Side-chain replacements in a minibinder for an HPF/RaiA family protein

The target was the HPF/RaiA family ribosome-associated protein of Hydrogenophaga sp.

Target sequence: MKVNFARWGFSDWDTPQNEDSTMKIQVNTDAHIDGHEQLSEGVTRTVSHVLKRFQDHVTRVEVHLSDLNGEKGGQPDKRCVMEARLEGRQPVAATDVAGSLDQAVRGAVEKLARLIDSQLGRASSNERSPVKPTAD

Starting binder sequence: SDIIDRIQEFAETAKNHEEVRPVADRALDILEEYEEAPEEAKEEYKEDVKSHLEVFLIRLERAGDPELKEDLKTYKRLFARL

Co-folded model of the target and the binder:
Amino acid sequence: MKVNFARWGFSDWDTPQNEDSTMKIQVNTDAHIDGHEQLSEGVTRTVSHVLKRFQDHVTRVEVHLSDLNGEKGGQPDKRCVMEARLEGRQPVAATDVAGSLDQAVRGAVEKLARLIDSQLGRASSNERSPVKPTAD
Amino acid sequence: SDIIDRIQEFAETAKNHEEVRPVADRALDILEEYEEAPEEAKEEYKEDVKSHLEVFLIRLERAGDPELKEDLKTYKRLFARL
């Protein structure tokens, strides 16, 4: 057991994830996707860039890439699923499917950005599409 | 729907498994929001539902819980029909 005054003086470990100065981005690939390390670096750059304006609110993004090879005889066959964890709010998720991994990543992160923007502006969000049944 | 009801039942069972409980809870929350949404808003919620259910599927496969193995096979078929 350690002396407990060190625990008192350090809030870095106990502090919300926003103090890490950047969102954490985890990239997972299907076993059939080659070049995981280079691909992961490119995906991380893309996600960081698109979500930069939300970096004080987004603590973590998990990215899942898969190749749907054989699902159709043609395109599109690359899938990207993303989940963003937001400080103090429920996570949001988005998916895109495209003919290349880059396109699927960009499509998914653009959808995710719109969802994050909506969540952060949604103090009254249950009222966004209120009304047609009640307007009768 | 019948598919949504069956997915809800699976998520309720999955909550008993700590490794996947947070994503199961999230799936149940989003399905509840979908069911409570006004009819005109439901189409907008469907994409949100599908994405969260896909995260749930991914987390279940990653967890590899042998007690959920057969239920996961069923869930994959239900999800494909959404």

All structures and binding effects described here were computed, and none was measured.

The first variant carried Pro22Glu in the binder's second helix, where the proline had made no lasting contact with the target. Predicted affinity rose. The glutamate formed a salt bridge with target Arg85, so the gain probably came from pairing opposite charges, although removing a proline may also have steadied the helix. This variant became the current lead.

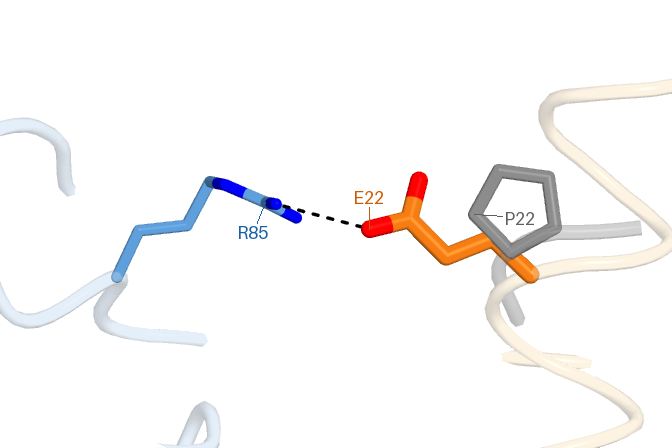
Pro22Glu beside target Arg85, with the old side chain in gray, the new one in orange and target residues in blue. These views use one predicted model apiece and draw its polar contacts as dashes; the text counts only contacts that most of the models share.

Val23Ile/Ser51Pro altered the second and third helices together. Binder Val23 had only grazed target Glu83, whereas Ser51 had packed against target Ala93 and Ala94 and hydrogen-bonded to Thr95, including its backbone. By the model, the variant was far less likely to bind, and no reliable complex emerged. Proline lacks a hydroxyl group and distorts helices, which made it the likelier cause, but the two replacements were not separated.

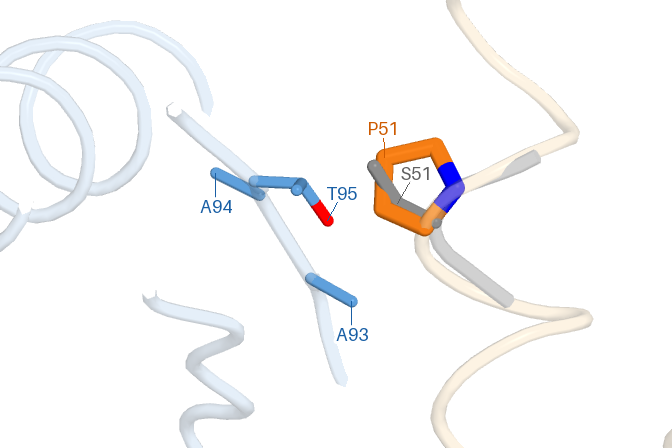
Ser51Pro with target Ala93, Ala94 and Thr95.

Val55Leu lengthened a third-helix side chain that had rested against target Glu83. The replacement was expected to enhance affinity. Leucine reached target His64 and Val81 as well as Glu83, apparently covering more of the strand surface. The binder also shifted: its Glu44 met target Leu115 and Ser118 and its Asp48 met target Val92, while its Arg62 lost a salt bridge to target Glu62. Leu55 joined Glu22 in the current lead.

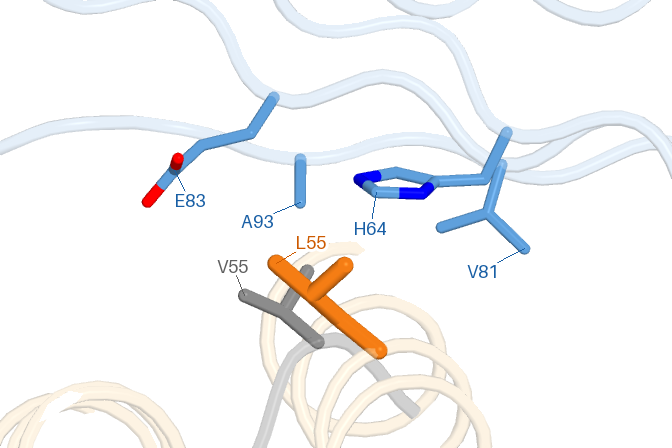
Val55Leu with target His64, Val81, Glu83 and Ala93.

Asp48Asn removed a charge from the third helix. The aspartate had lain against target Val92 and Leu115 and formed a hydrogen bond to the backbone of Ala93. Predicted affinity was essentially unchanged, and the lead stood. Asparagine kept the Val92 contact and the backbone bond, suggesting that polarity mattered more here than charge. Elsewhere, binder Arg26 lost its bond to the backbone of target Pro91, and binder Glu44 left target Leu115, at no evident net cost.

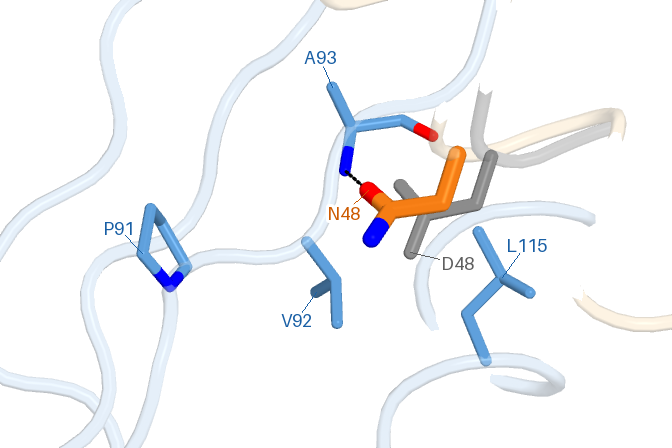
Asp48Asn with target Pro91, Val92, Ala93 and Leu115.

In Arg26Leu/Ser51Asn, both original residues had touched the target. Arg26, in the binder's second helix, had lain along the target loop residues Gln90 and Pro91 and bonded to the Pro91 backbone, while Ser51 had sat against the strand from Ala93 to Thr95. The variant ranked far lower, and the model could not place it with confidence. Leucine could not supply arginine's hydrogen bond, and asparagine may have been too bulky for the serine's place. Either could have been responsible.

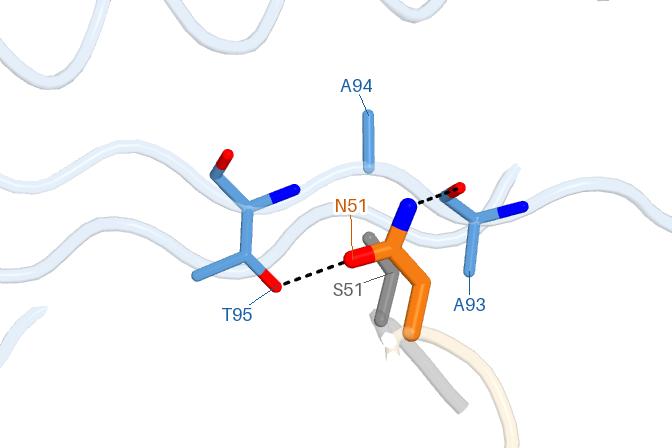
Ser51Asn with target Ala93, Ala94 and Thr95.

Arg26Met changed only the binder residue that lay on target Gln90 and Pro91. This variant was expected to be a much weaker binder than the current lead, and it too lacked a dependable binding arrangement. Methionine is long and flexible but uncharged, so the result suggested that arginine's positive, hydrogen-bonding tip contributed something that a nonpolar chain could not.

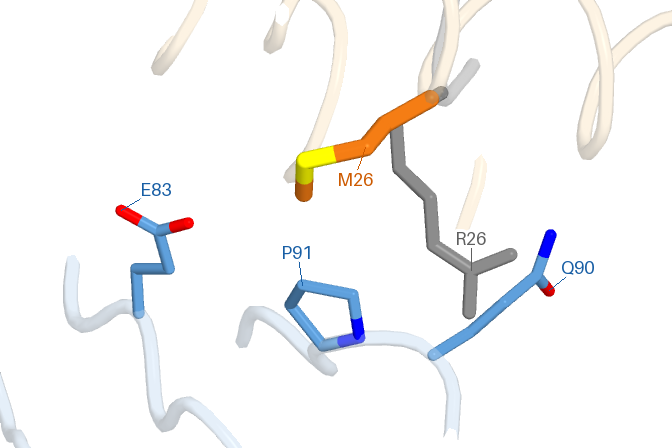
Arg26Met with target Glu83, Gln90 and Pro91.

Ile58Leu exchanged one isomer for another in the third helix, where isoleucine had packed against target His64 and Val81. Predicted affinity fell sharply. Leucine touched the same residues, while the binder lost the Arg26 bond to target Pro91 and the Glu44 contact with target Leu115. Those losses had been tolerated with Asp48Asn, so the contacts did not explain the fall. Isoleucine's branching near the backbone may simply have fitted better.

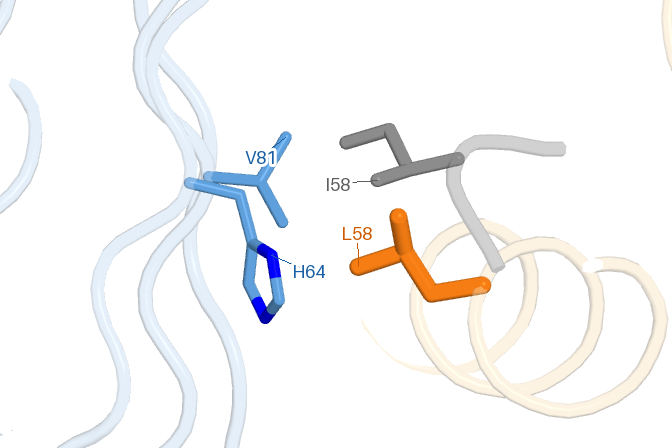
Ile58Leu with target His64 and Val81.

Arg26Thr/Arg62Lys replaced a binder arginine in the second helix and another in the third. The former had contacted target Gln90 and Pro91, and the latter had leaned on target Asn28. The pair ranked far below the current lead. Threonine still touched Pro91 but lost Gln90 and the backbone bond, while lysine formed a hydrogen bond to Asn28. Given the methionine result, losing Arg26 was a plausible cause, though the lysine's share remained unknown.

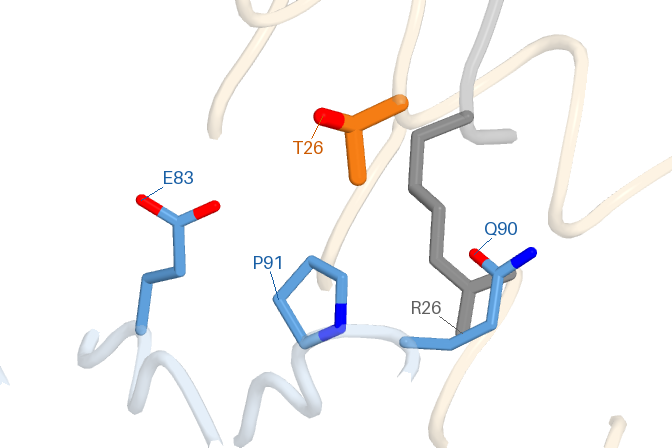
Arg26Thr with target Glu83, Gln90 and Pro91.

Arg59Asn affected a third-helix residue that had formed salt bridges with target Glu62 and Glu83, while lying close to the like charge of target Arg85. The replacement was expected to reduce affinity greatly. Asparagine merely brushed target His64, and binder Arg26 slipped from Gln90 and the Pro91 backbone. A short, neutral side chain apparently gave up more attraction to the acidic patch than it saved in repulsion from Arg85.

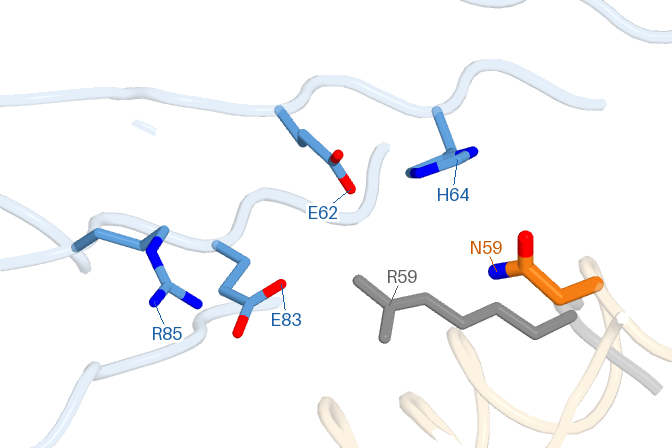
Arg59Asn with target Glu62, His64, Glu83 and Arg85.

Arg26Ser put a small polar residue in place of the arginine that had reached target Gln90 and Pro91. The model judged the variant much less likely to bind and found no convincing complex. Serine can donate a hydrogen bond but has neither reach nor charge. Together with the methionine result, this suggested that neither length nor polarity alone was enough.

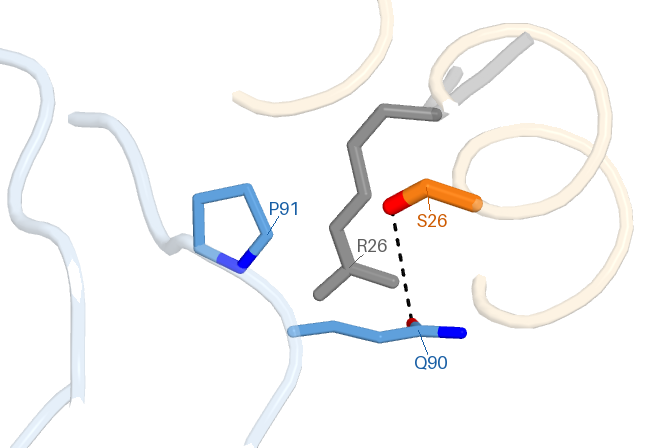
Arg26Ser with target Gln90 and Pro91.

Glu44Gln neutralized a residue near the start of the binder's third helix. The glutamate had faced a target helix, packing on Leu115, hydrogen-bonding to Ser118 and forming a salt bridge with Arg122. Predicted affinity dropped steeply, and the lead was retained. Glutamine preserved only the Ser118 bond. Because the two side chains are nearly the same size, the missing negative charge was the likely explanation.

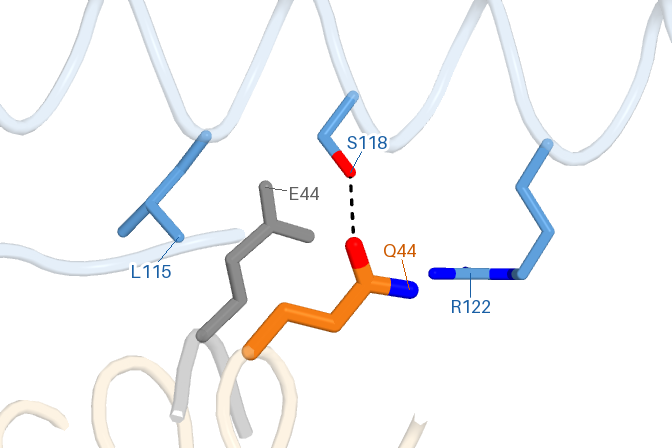
Glu44Gln with target Leu115, Ser118 and Arg122.

Ala41Glu/Glu47His changed two third-helix residues that had made only glancing contacts, Ala41 with target Arg122 and Glu47 with target Ala93, Ala94 and Lys111. The variant was expected to be a stronger binder. Glu41 formed a salt bridge with Arg122, and His47 packed on Ala94 and Thr95 and bonded to the Thr95 backbone. Each had turned a marginal contact into a fuller one, so either or both may have helped. Both were carried into the current lead.

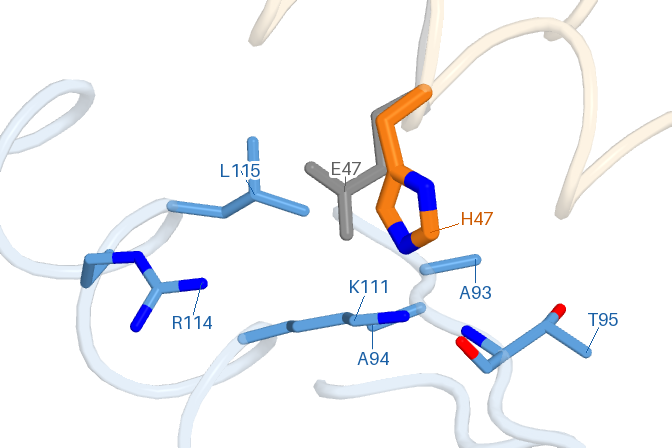
Glu47His with target Ala93, Ala94, Thr95, Lys111, Arg114 and Leu115.

Leu53Ile/Arg59Lys also lay in the third helix. Binder Leu53 had made no sustained target contact, whereas Arg59 had bridged target Glu62 and Glu83 near Arg85. This variant ranked higher and became the current lead. Ile53 stayed clear of the target, and Lys59 kept the Glu62 salt bridge, without the Glu83 bridge or the close approach to Arg85. Binder Ile58 gained packing on target Arg79 and binder Arg62 bonded to target His64, although binder Glu19 came near the like-charged target Glu62. Lysine may have retained useful attraction with less repulsion, but an effect of Ile53 within the binder could not be excluded.

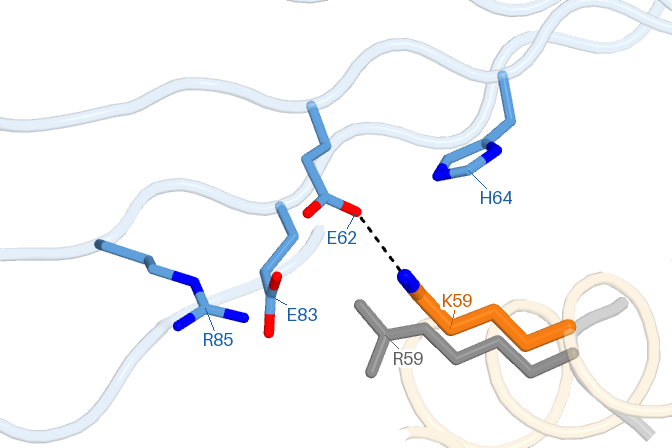
Arg59Lys with target Glu62, His64, Glu83 and Arg85.

Glu41Tyr/Asp48Leu replaced two acidic binder residues with more hydrophobic ones. Glu41 had paired with target Arg122, and Asp48 had touched target Val92 and Leu115 and bonded to the Ala93 backbone. Predicted affinity fell a long way. Tyrosine scarcely reached Arg122, and binder Tyr45 lost its packing and hydrogen bond to that arginine. Leucine kept the packing but not the backbone bond, which the tolerated asparagine had preserved. Lost polar contacts at either position could have accounted for the result.

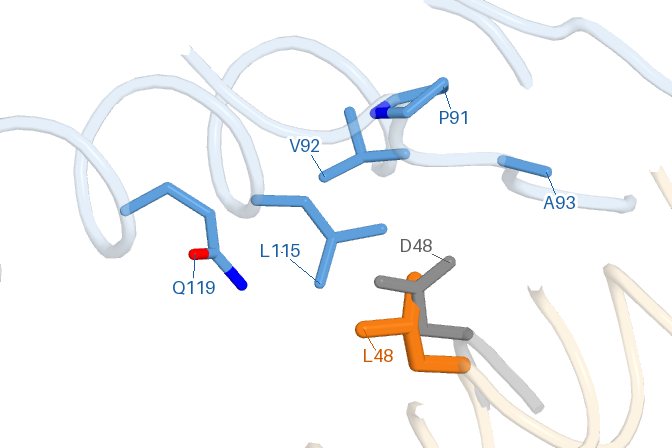
Asp48Leu with target Pro91, Val92, Ala93, Leu115 and Gln119.

Glu44Asp shortened the binder side chain that had contacted target Leu115, Ser118 and Arg122. The variant ranked about level with the current lead and was not adopted. Aspartate stayed against Leu115 and exchanged the Ser118 and Arg122 interactions for a salt bridge with target Arg114. Set beside the glutamine result, this suggested that a negative charge near the basic helix mattered more than which arginine it met.

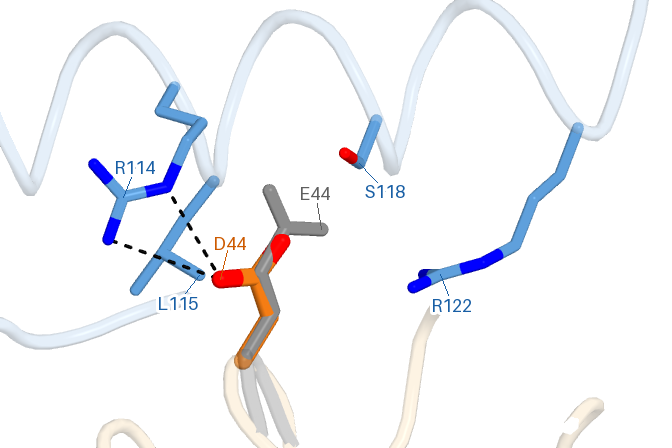
Glu44Asp with target Arg114, Leu115, Ser118 and Arg122.

Arg26Thr/Glu54Leu removed the arginine lying on target Gln90 and Pro91, along with a third-helix glutamate that had formed a salt bridge with target Arg79 and packed on Val81. By the model, binding was far less likely, and no trustworthy arrangement was found. Leucine could not pair with Arg79, but every other variant lacking Arg26 had also fared poorly, so the importance of Glu54 remained unresolved.

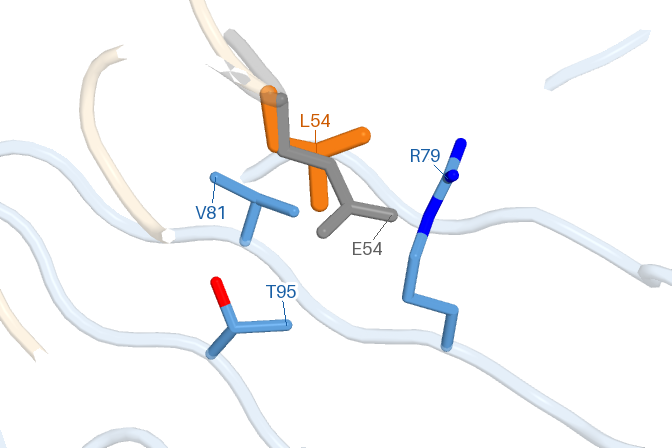
Glu54Leu with target Arg79, Val81 and Thr95, with the variant laid onto the earlier design's pose.

The best design overall carried Pro22Glu/Ala41Glu/Glu47His/Leu53Ile/Val55Leu/Arg59Lys. It ranked far above the starting binder, and its interface was predicted with confidence, although the early salt bridge between binder Glu22 and target Arg85 was no longer among its contacts.

Final binder sequence: SDIIDRIQEFAETAKNHEEVREVADRALDILEEYEEAPEEEKEEYKHDVKSHIELFLIKLERAGDPELKEDLKTYKRLFARL

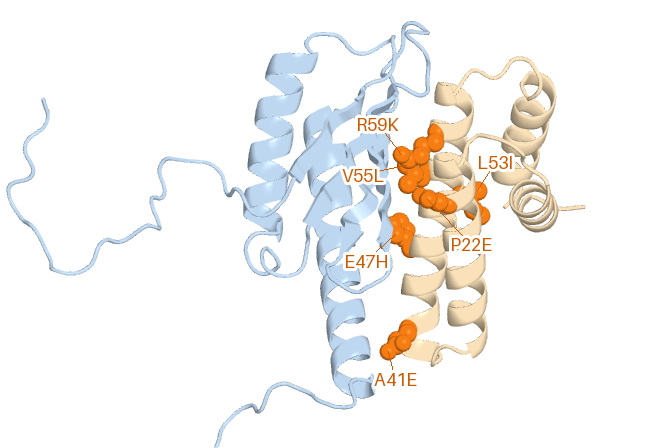
The final complex, with the target in pale blue, the binder in pale orange and side chains that differ from the start as orange spheres.

For this target, the predictions favored a binder whose third helix lay across the strands, with complementary charges toward both ends. Binder position 44 needed an acidic side chain facing target Arg114 and Arg122, and Glu41 and Tyr45 also engaged Arg122. At the other end, binder position 59 favored lysine or arginine beside target Glu62. Between them, Leu55 and Ile58 covered the target surface around His64, Val81 and Glu83, and shape appeared to matter, since leucine was preferred at 55 but disfavored at 58. Binder His47, Ser51 and either aspartate or asparagine at 48 hydrogen-bonded to the target backbone at Ala93 and Thr95, with binder His52 packing alongside. From the second helix, Arg26 lay on target Gln90 and Pro91, and no substitute tried was tolerated.

The predictions argued against replacing binder Arg26, neutralizing positions 44 or 59, and changing Ile58 to leucine. They also counseled caution with proline or a larger residue at 51 and with hydrophobic residues at 41, 48 and 54, although those replacements were examined only in pairs.